A binder for this site on an archaeal ThiS family protein had to handle a mostly polar surface. Lysines, glutamates, a glutamine and a serine lay among a few hydrophobic side chains, spread over helix, strand and loop. Covering such groups strips away their water, which is costly unless the binder offers something in return.

The target sequence was: MVNVFIEKENKKANVNARTAMEAMQKLSINPETVLIVKNNELVLAEESLNEGDEIKFLSVISGG

The starting antibody Fv was: VH: QVQLVQSGAEVKKPGASVKVSCKASGYSFNYYAIHWVRQAPGQGLEWMGWITPYLGLTNYAQKVQGRVTMTADTSTSTAYMDLRSLRSDDTAVYYCARNDLILGLDVWGQGTTVTVSS VL: DIVMTQTPLSLSVTPGQPASISCKSSQSVKPNYPFPSLYWYLQKPGQPPQLLIYEVSKRFSGVPDRFSGSGSGTDFTLKISRVEAEDVGIYYCMQRDVETPTFGQGTKVEIK

Predicted starting complex, target first:
Amino acid sequence: MVNVFIEKENKKANVNARTAMEAMQKLSINPETVLIVKNNELVLAEESLNEGDEIKFLSVISGG
Amino acid sequence: QVQLVQSGAEVKKPGASVKVSCKASGYSFNYYAIHWVRQAPGQGLEWMGWITPYLGLTNYAQKVQGRVTMTADTSTSTAYMDLRSLRSDDTAVYYCARNDLILGLDVWGQGTTVTVSS
Amino acid sequence: DIVMTQTPLSLSVTPGQPASISCKSSQSVKPNYPFPSLYWYLQKPGQPPQLLIYEVSKRFSGVPDRFSGSGSGTDFTLKISRVEAEDVGIYYCMQRDVETPTFGQGTKVEIK
């Protein structure tokens, strides 16, 4: 179970996911629209997640 | 516009299989889960499961676990629901729906009637 | 798993009169930071369900303001301030955690 914050919507979630991409898939988050912060470090979608990790999805709305 | 267009009606005998398609357009298909929901005649909505198209992750309702396979073809933006070992109580309208983070099941297909009769 | 219970299951309404549908969840919903979250759908005759209300009380685009959702915890209500002929159909509440939606049994609304 990881703790997720979704900045655009100011929402929190708890999700079972082994990677950041898996969390985004379950949350219907397009990886092209966010930066991914795991425990205060920028990471890529393939980043492995552990129980109790803090993940933030920070919105990057650029060039549509 | 965001659209989900489903395959046509099916008539099947008990023991057969059915595969319903759901073609998406107007949005980034890869990153929204597709849910399948069915409705037997005169009954309410029954959730069957979901698929995440990019990774192919699935979650199936217990009632259909072991008989259903959900797949997605990202090259054609099409989701599929394959239900096997059909029984008469599988007679229903089958819907696909897009899952949005905030809006929930916000876009629905038109429905596919599957009739299972001997 | 979550159980959603709607009351009444059937409702006959004189046009122009109010209607109220109750939905009770076996799991508490917190509207401030929502998972699980609560939704209302209308299924008009011969049509797929369509979204009316999300996040307990927010109207989806194009939904008339005679529809309002309210509630907290485990008890939720959809109100129609003045029922019109086009409001006929089956209303469903739905609760969604991150992974699994659960529908209520539905409430059939018809005009008498």

Every structure and outcome here was computed, and none was measured in an experiment. Numbering runs sequentially along each chain. Binder residues are marked VH or VL, and unmarked residues belong to the target.

At the outset, VH CDR-H2 covered the helix carrying M21, E22, Q25 and K26, while CDR-H1 lay along the stretch that follows. CDR-H3 reached toward I6, E9 and K11, and VL met the strand from K11 to V15 as well as K26. Each variant was built on, and compared with, the best design so far, called the reference.

The first substitution was N to Q at position 30 of VH, in CDR-H1, where the asparagine's backbone hydrogen-bonded to Q25. The variant ranked far worse. It could not be placed reliably on the target, so its contacts offered no explanation, though the shorter side chain may have helped shape the loop.

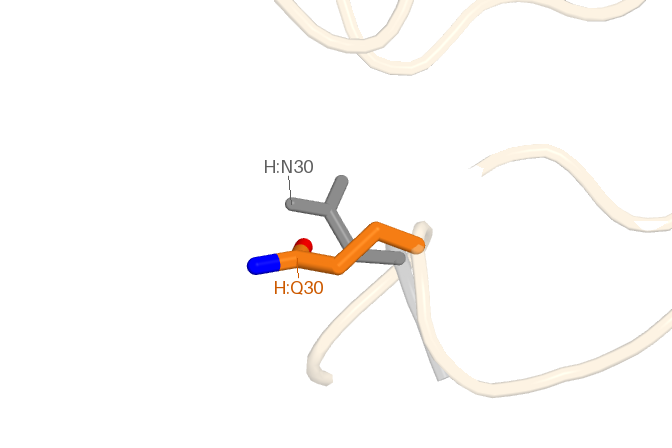
N to Q at VH position 30, with the old side chain gray and the new one orange; target residues are blue in close-ups, but none is near enough here. These views use one predicted model apiece and draw its polar contacts as dashes; some don't hold up in repeat predictions, and the text doesn't count them.

In CDR-H2, T to D at position 52 of VH replaced a threonine that lay against Q25 and hydrogen-bonded to it. A large predicted loss followed, and no dependable binding arrangement emerged. Burying a negative charge where a small neutral residue had fitted was a plausible cost.

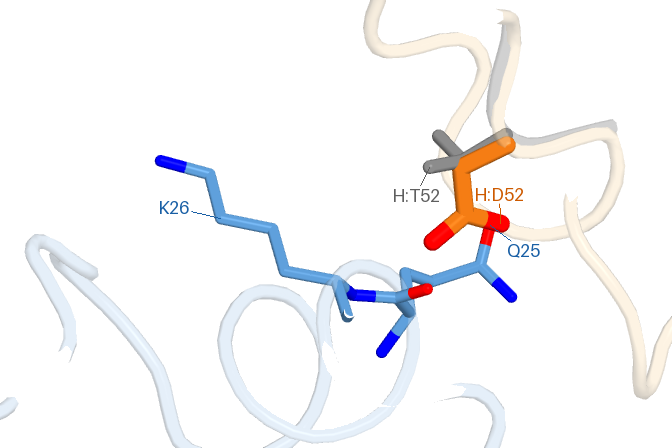
T to D at VH position 52, with the variant overlaid on the reference pose beside Q25 and K26.

Y to N at position 32 of VH removed a CDR-H1 ring that rested on S28. This ranked better and became the reference. The asparagine only grazed S28, but the backbone of neighbouring VH A33 gained a hydrogen bond to it. The smaller side chain probably let the main chain reach the serine.

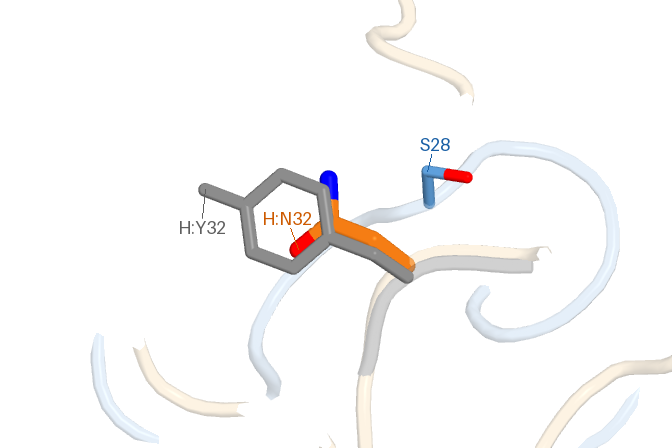
Y to N at VH position 32, next to S28.

Next came P to V at position 101 of VL, a CDR-L3 proline with no lasting hold on the target. It brought a predicted gain and was carried forward. The valine made no consistent contact either. Relative to the previous reference, VL F35 picked up A13 and VL V98 picked up V15, while VL P34 left A13 and VL N32 lost a backbone hydrogen bond with K12. An indirect effect through loop shape seemed likely.

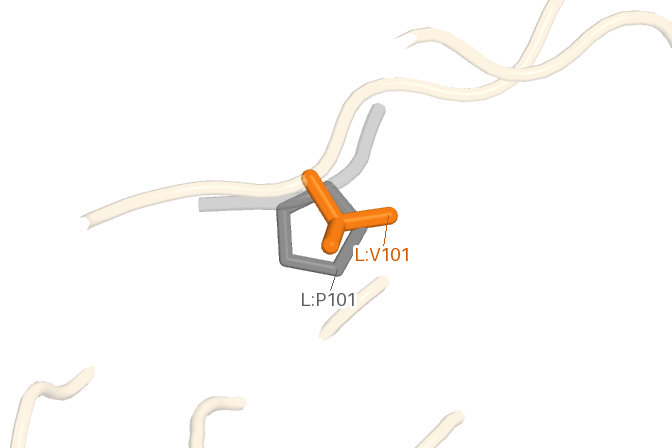
P to V at VL position 101, with no target residue close enough to show.

N to G at position 32 of VL removed the side chain of a CDR-L1 residue that now had no stable target contact. The ranking was essentially unchanged, and the reference stayed. Glycine did not engage the target either, suggesting that this side chain contributed little.

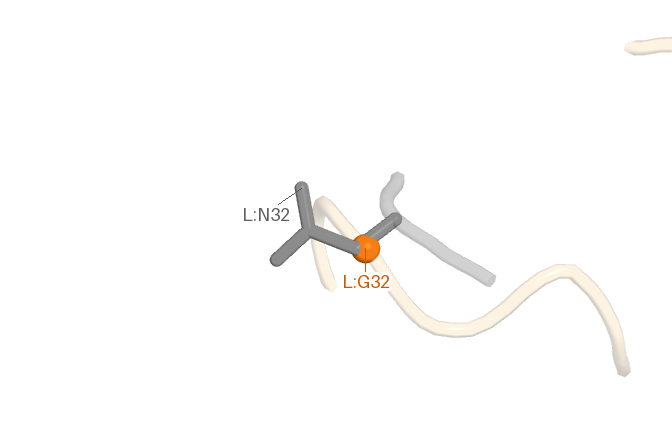
N to G at VL position 32, with no target residue within drawing range.

With Y to R at position 54 of VH, CDR-H2 gave up a tyrosine that leaned on M21 and bonded to Q25 through its backbone. The variant ranked worse. Arginine preserved the backbone bond but lost the M21 contact. Methionine pairs well with aromatic rings, and a flexible, charged side chain was probably a poor replacement.

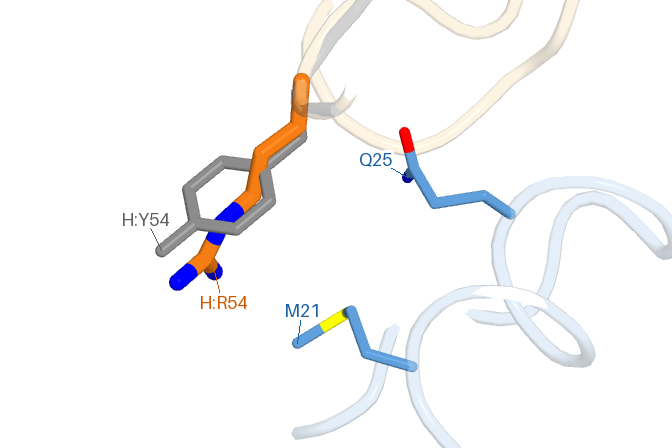
Y to R at VH position 54, with M21 and Q25.

A to H at position 33 of VH enlarged the CDR-H1 residue whose backbone bonded to S28. The predicted loss was large. Histidine kept that bond, pressed against K26 and hydrogen-bonded to the backbone of Q25 and K26, while VL CDR-L1 gained backbone bonds to K11 and K12. However, VH W50 came off K26 and VL F35 came off A13. The ring may have crowded the interface, costing more than its new bonds returned.

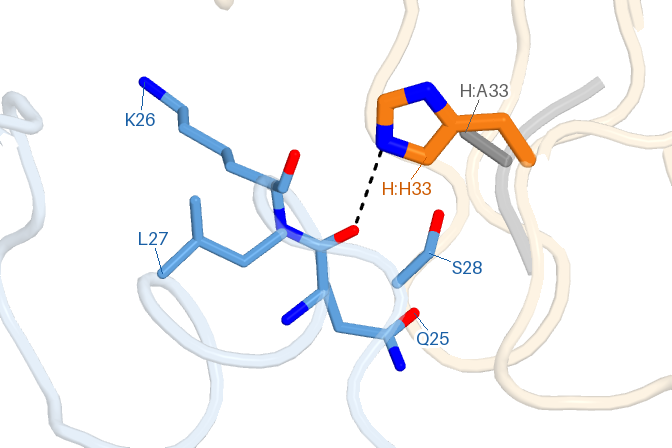
A to H at VH position 33, among Q25, K26, L27 and S28.

In CDR-H3, L to P at position 101 of VH changed a leucine nestled against I6 and L27. It ranked far below the reference. Proline touched S28 and made a backbone hydrogen bond to K11, but left the hydrophobic pair, and VH I102 lost its contact with K11. Both the missing nonpolar cover and proline's constrained backbone could have contributed.

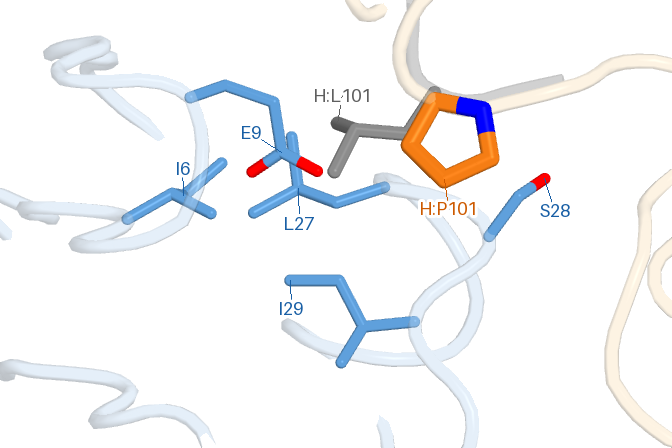
L to P at VH position 101, with I6, E9, L27, S28 and I29.

L to Y at position 55 of VH altered a CDR-H2 leucine that lay across M21, E22 and Q25, its backbone bonded to Q25. The result was a large predicted loss. Tyrosine still met M21 and Q25, but the E22 contact and the backbone bond disappeared, as did the contact of VL F35 with A13. The long, flat ring apparently fitted the helix less well.

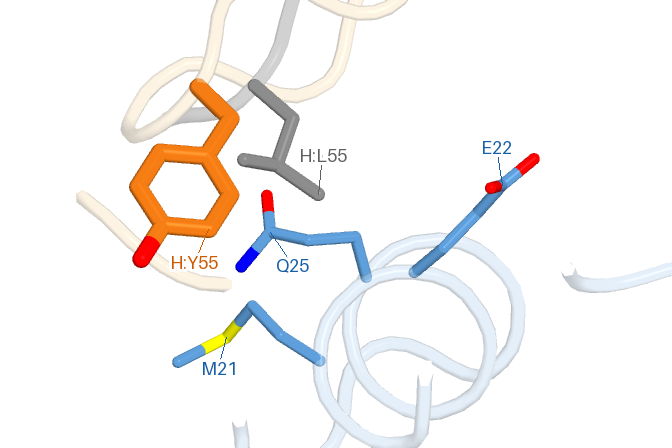
L to Y at VH position 55, beside M21, E22 and Q25.

L to F at position 55 of VH exchanged that same helix-facing leucine for a ring without a hydroxyl. This too ranked far worse. Phenylalanine held M21 and E22 but let go of Q25. VH T52 also lost its hydrogen bond to Q25, and VH Y54 slipped off M21. Together, the two aromatic variants pointed to bulk and shape as the trouble.

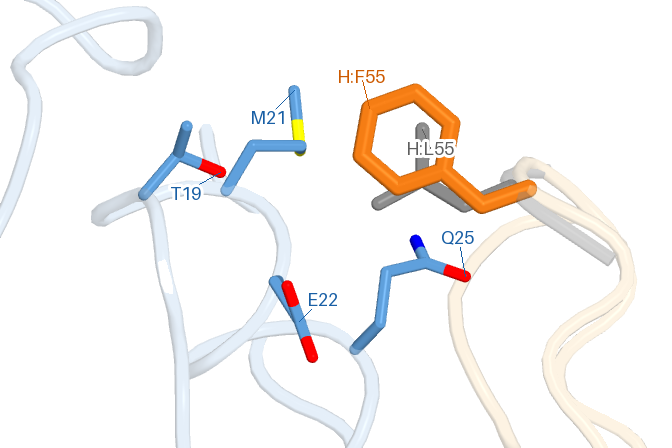
L to F at VH position 55, beside T19, M21, E22 and Q25.

I to H at position 102 of VH replaced a CDR-H3 isoleucine lying against E9 and K11. The variant ranked worse. Histidine stayed on E9 and hydrogen-bonded to it, but no longer touched K11. Farther away, VL N32 gained a backbone bond with N14, while VH T52 lost its bond to Q25 and VL F35 left A13. Nonpolar contact with the carbon stems of the charged residues may have been worth more than the new polar bonds.

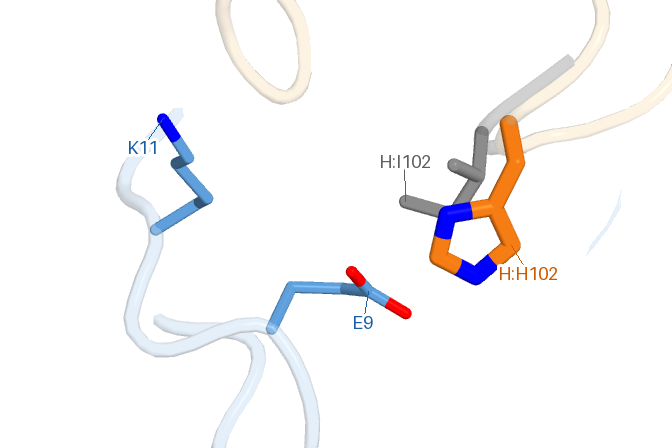
I to H at VH position 102, with E9 and K11.

T to N at position 52 of VH put a neutral amide in place of the threonine that touched and bonded to Q25. It gave a predicted loss. Asparagine remained against Q25 but bonded to its backbone. VH N30 and VH Y54 lost their bonds to Q25, and VH L55 left E22. New contacts from VH Y31 to E32, VH L57 to Q25 and VL E99 to K26 did not compensate. Even without a charge, a different shape here seemed to unsettle the network around Q25.

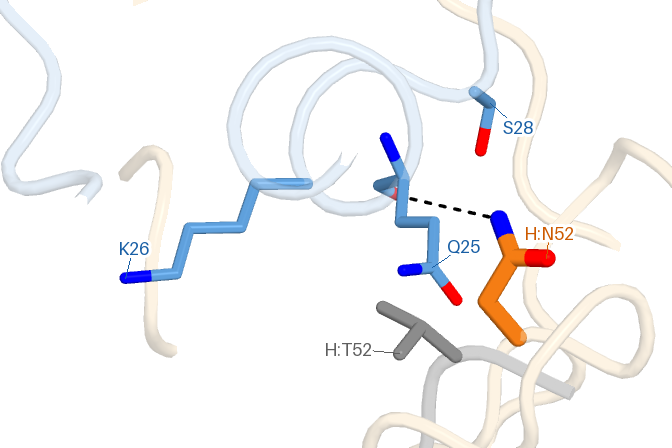
T to N at VH position 52, with Q25, K26 and S28.

T to D at position 52 of VH then recurred on the updated reference, where threonine still hydrogen-bonded to Q25. Again it ranked far worse, with no trustworthy placement on the target. Since the similarly sized asparagine had done less harm, charge probably added to a mismatch in shape.

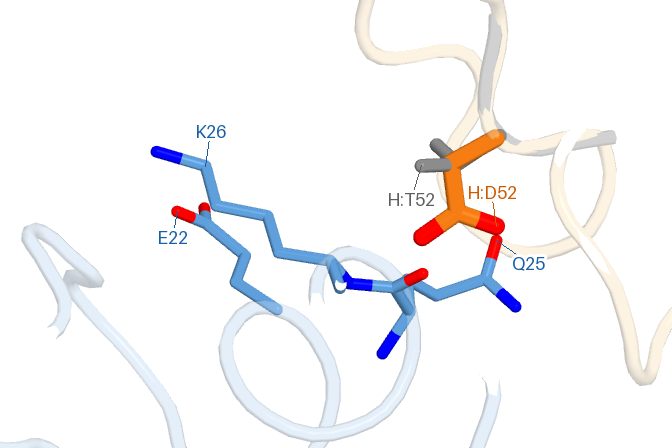
T to D at VH position 52, superimposed on the reference pose near E22, Q25 and K26.

F to Q at position 35 of VL took away a CDR-L1 ring that touched K11, A13 and L27. The variant ranked about level with the reference and was not kept. Glutamine found no regular partner on the target, so the contacts did not explain the tie. The ring may have mattered less than its position suggested.

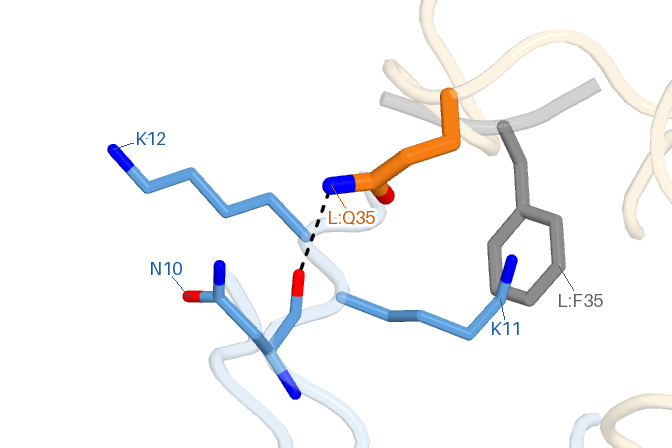
F to Q at VL position 35, with the old binder overlaid on the new pose near N10, K11 and K12.

Next door, P to G at position 36 of VL replaced a CDR-L1 proline that had no persistent contact with the target. This ranked better and was adopted. Glycine also stayed clear, but VL N32 regained its backbone-to-backbone bond with K12. Meanwhile VH L101 left L27, VL F35 left A13 and VL V98 left V15. A freer loop may have paired more easily with the strand, although the earlier VL proline substitution had improved the ranking with nearly the opposite contact shifts.

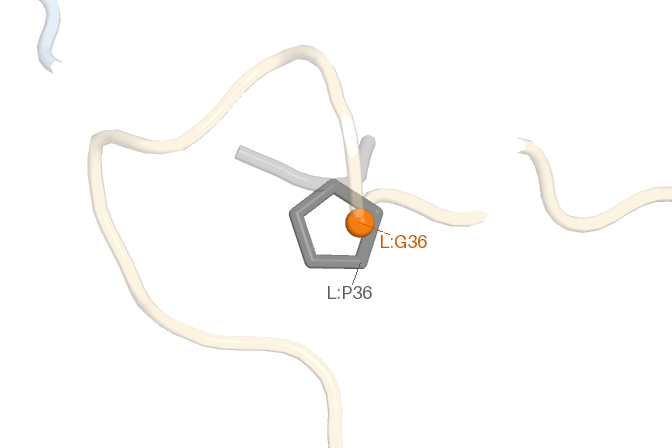
P to G at VL position 36, with no target residue near enough to draw.

The best design overall combined Y to N at position 32 of VH, P to V at position 101 of VL and P to G at position 36 of VL. It ranked far better than the start, and its interface was predicted with confidence.

Its sequence was: VH: QVQLVQSGAEVKKPGASVKVSCKASGYSFNYNAIHWVRQAPGQGLEWMGWITPYLGLTNYAQKVQGRVTMTADTSTSTAYMDLRSLRSDDTAVYYCARNDLILGLDVWGQGTTVTVSS VL: DIVMTQTPLSLSVTPGQPASISCKSSQSVKPNYPFGSLYWYLQKPGQPPQLLIYEVSKRFSGVPDRFSGSGSGTDFTLKISRVEAEDVGIYYCMQRDVETVTFGQGTKVEIK

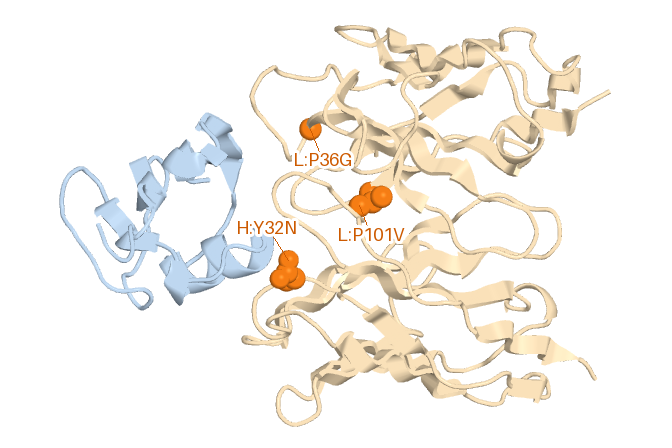
The whole final complex, with the target pale blue, the binder pale orange and the side chains that differ from the start as orange spheres.

The predictions favored a binder fitted closely around Q25. That meant a small, neutral threonine at VH 52, an aromatic ring against M21 at VH 54, leucine at VH 55 and asparagine at VH 30. Near S28, they favored asparagine over tyrosine at VH 32 and a small alanine at VH 33, with VH A33 and VH N99 supplying hydrogen bonds. Aliphatic side chains suited VH 101 and VH 102, against I6, E9 and K11. Salt bridges from VL E55 to K11 and VL E99 to K26, and the contact of VH W50 with K26, were present in the best design but never tested by substitution.

Away from direct contact, the predictions preferred glycine at VL 36 and valine at VL 101 to the original prolines. They argued against charge at VH 52 or VH 54, rings at VH 33 or VH 55, proline at VH 101, and giving up snug packing for an extra hydrogen bond.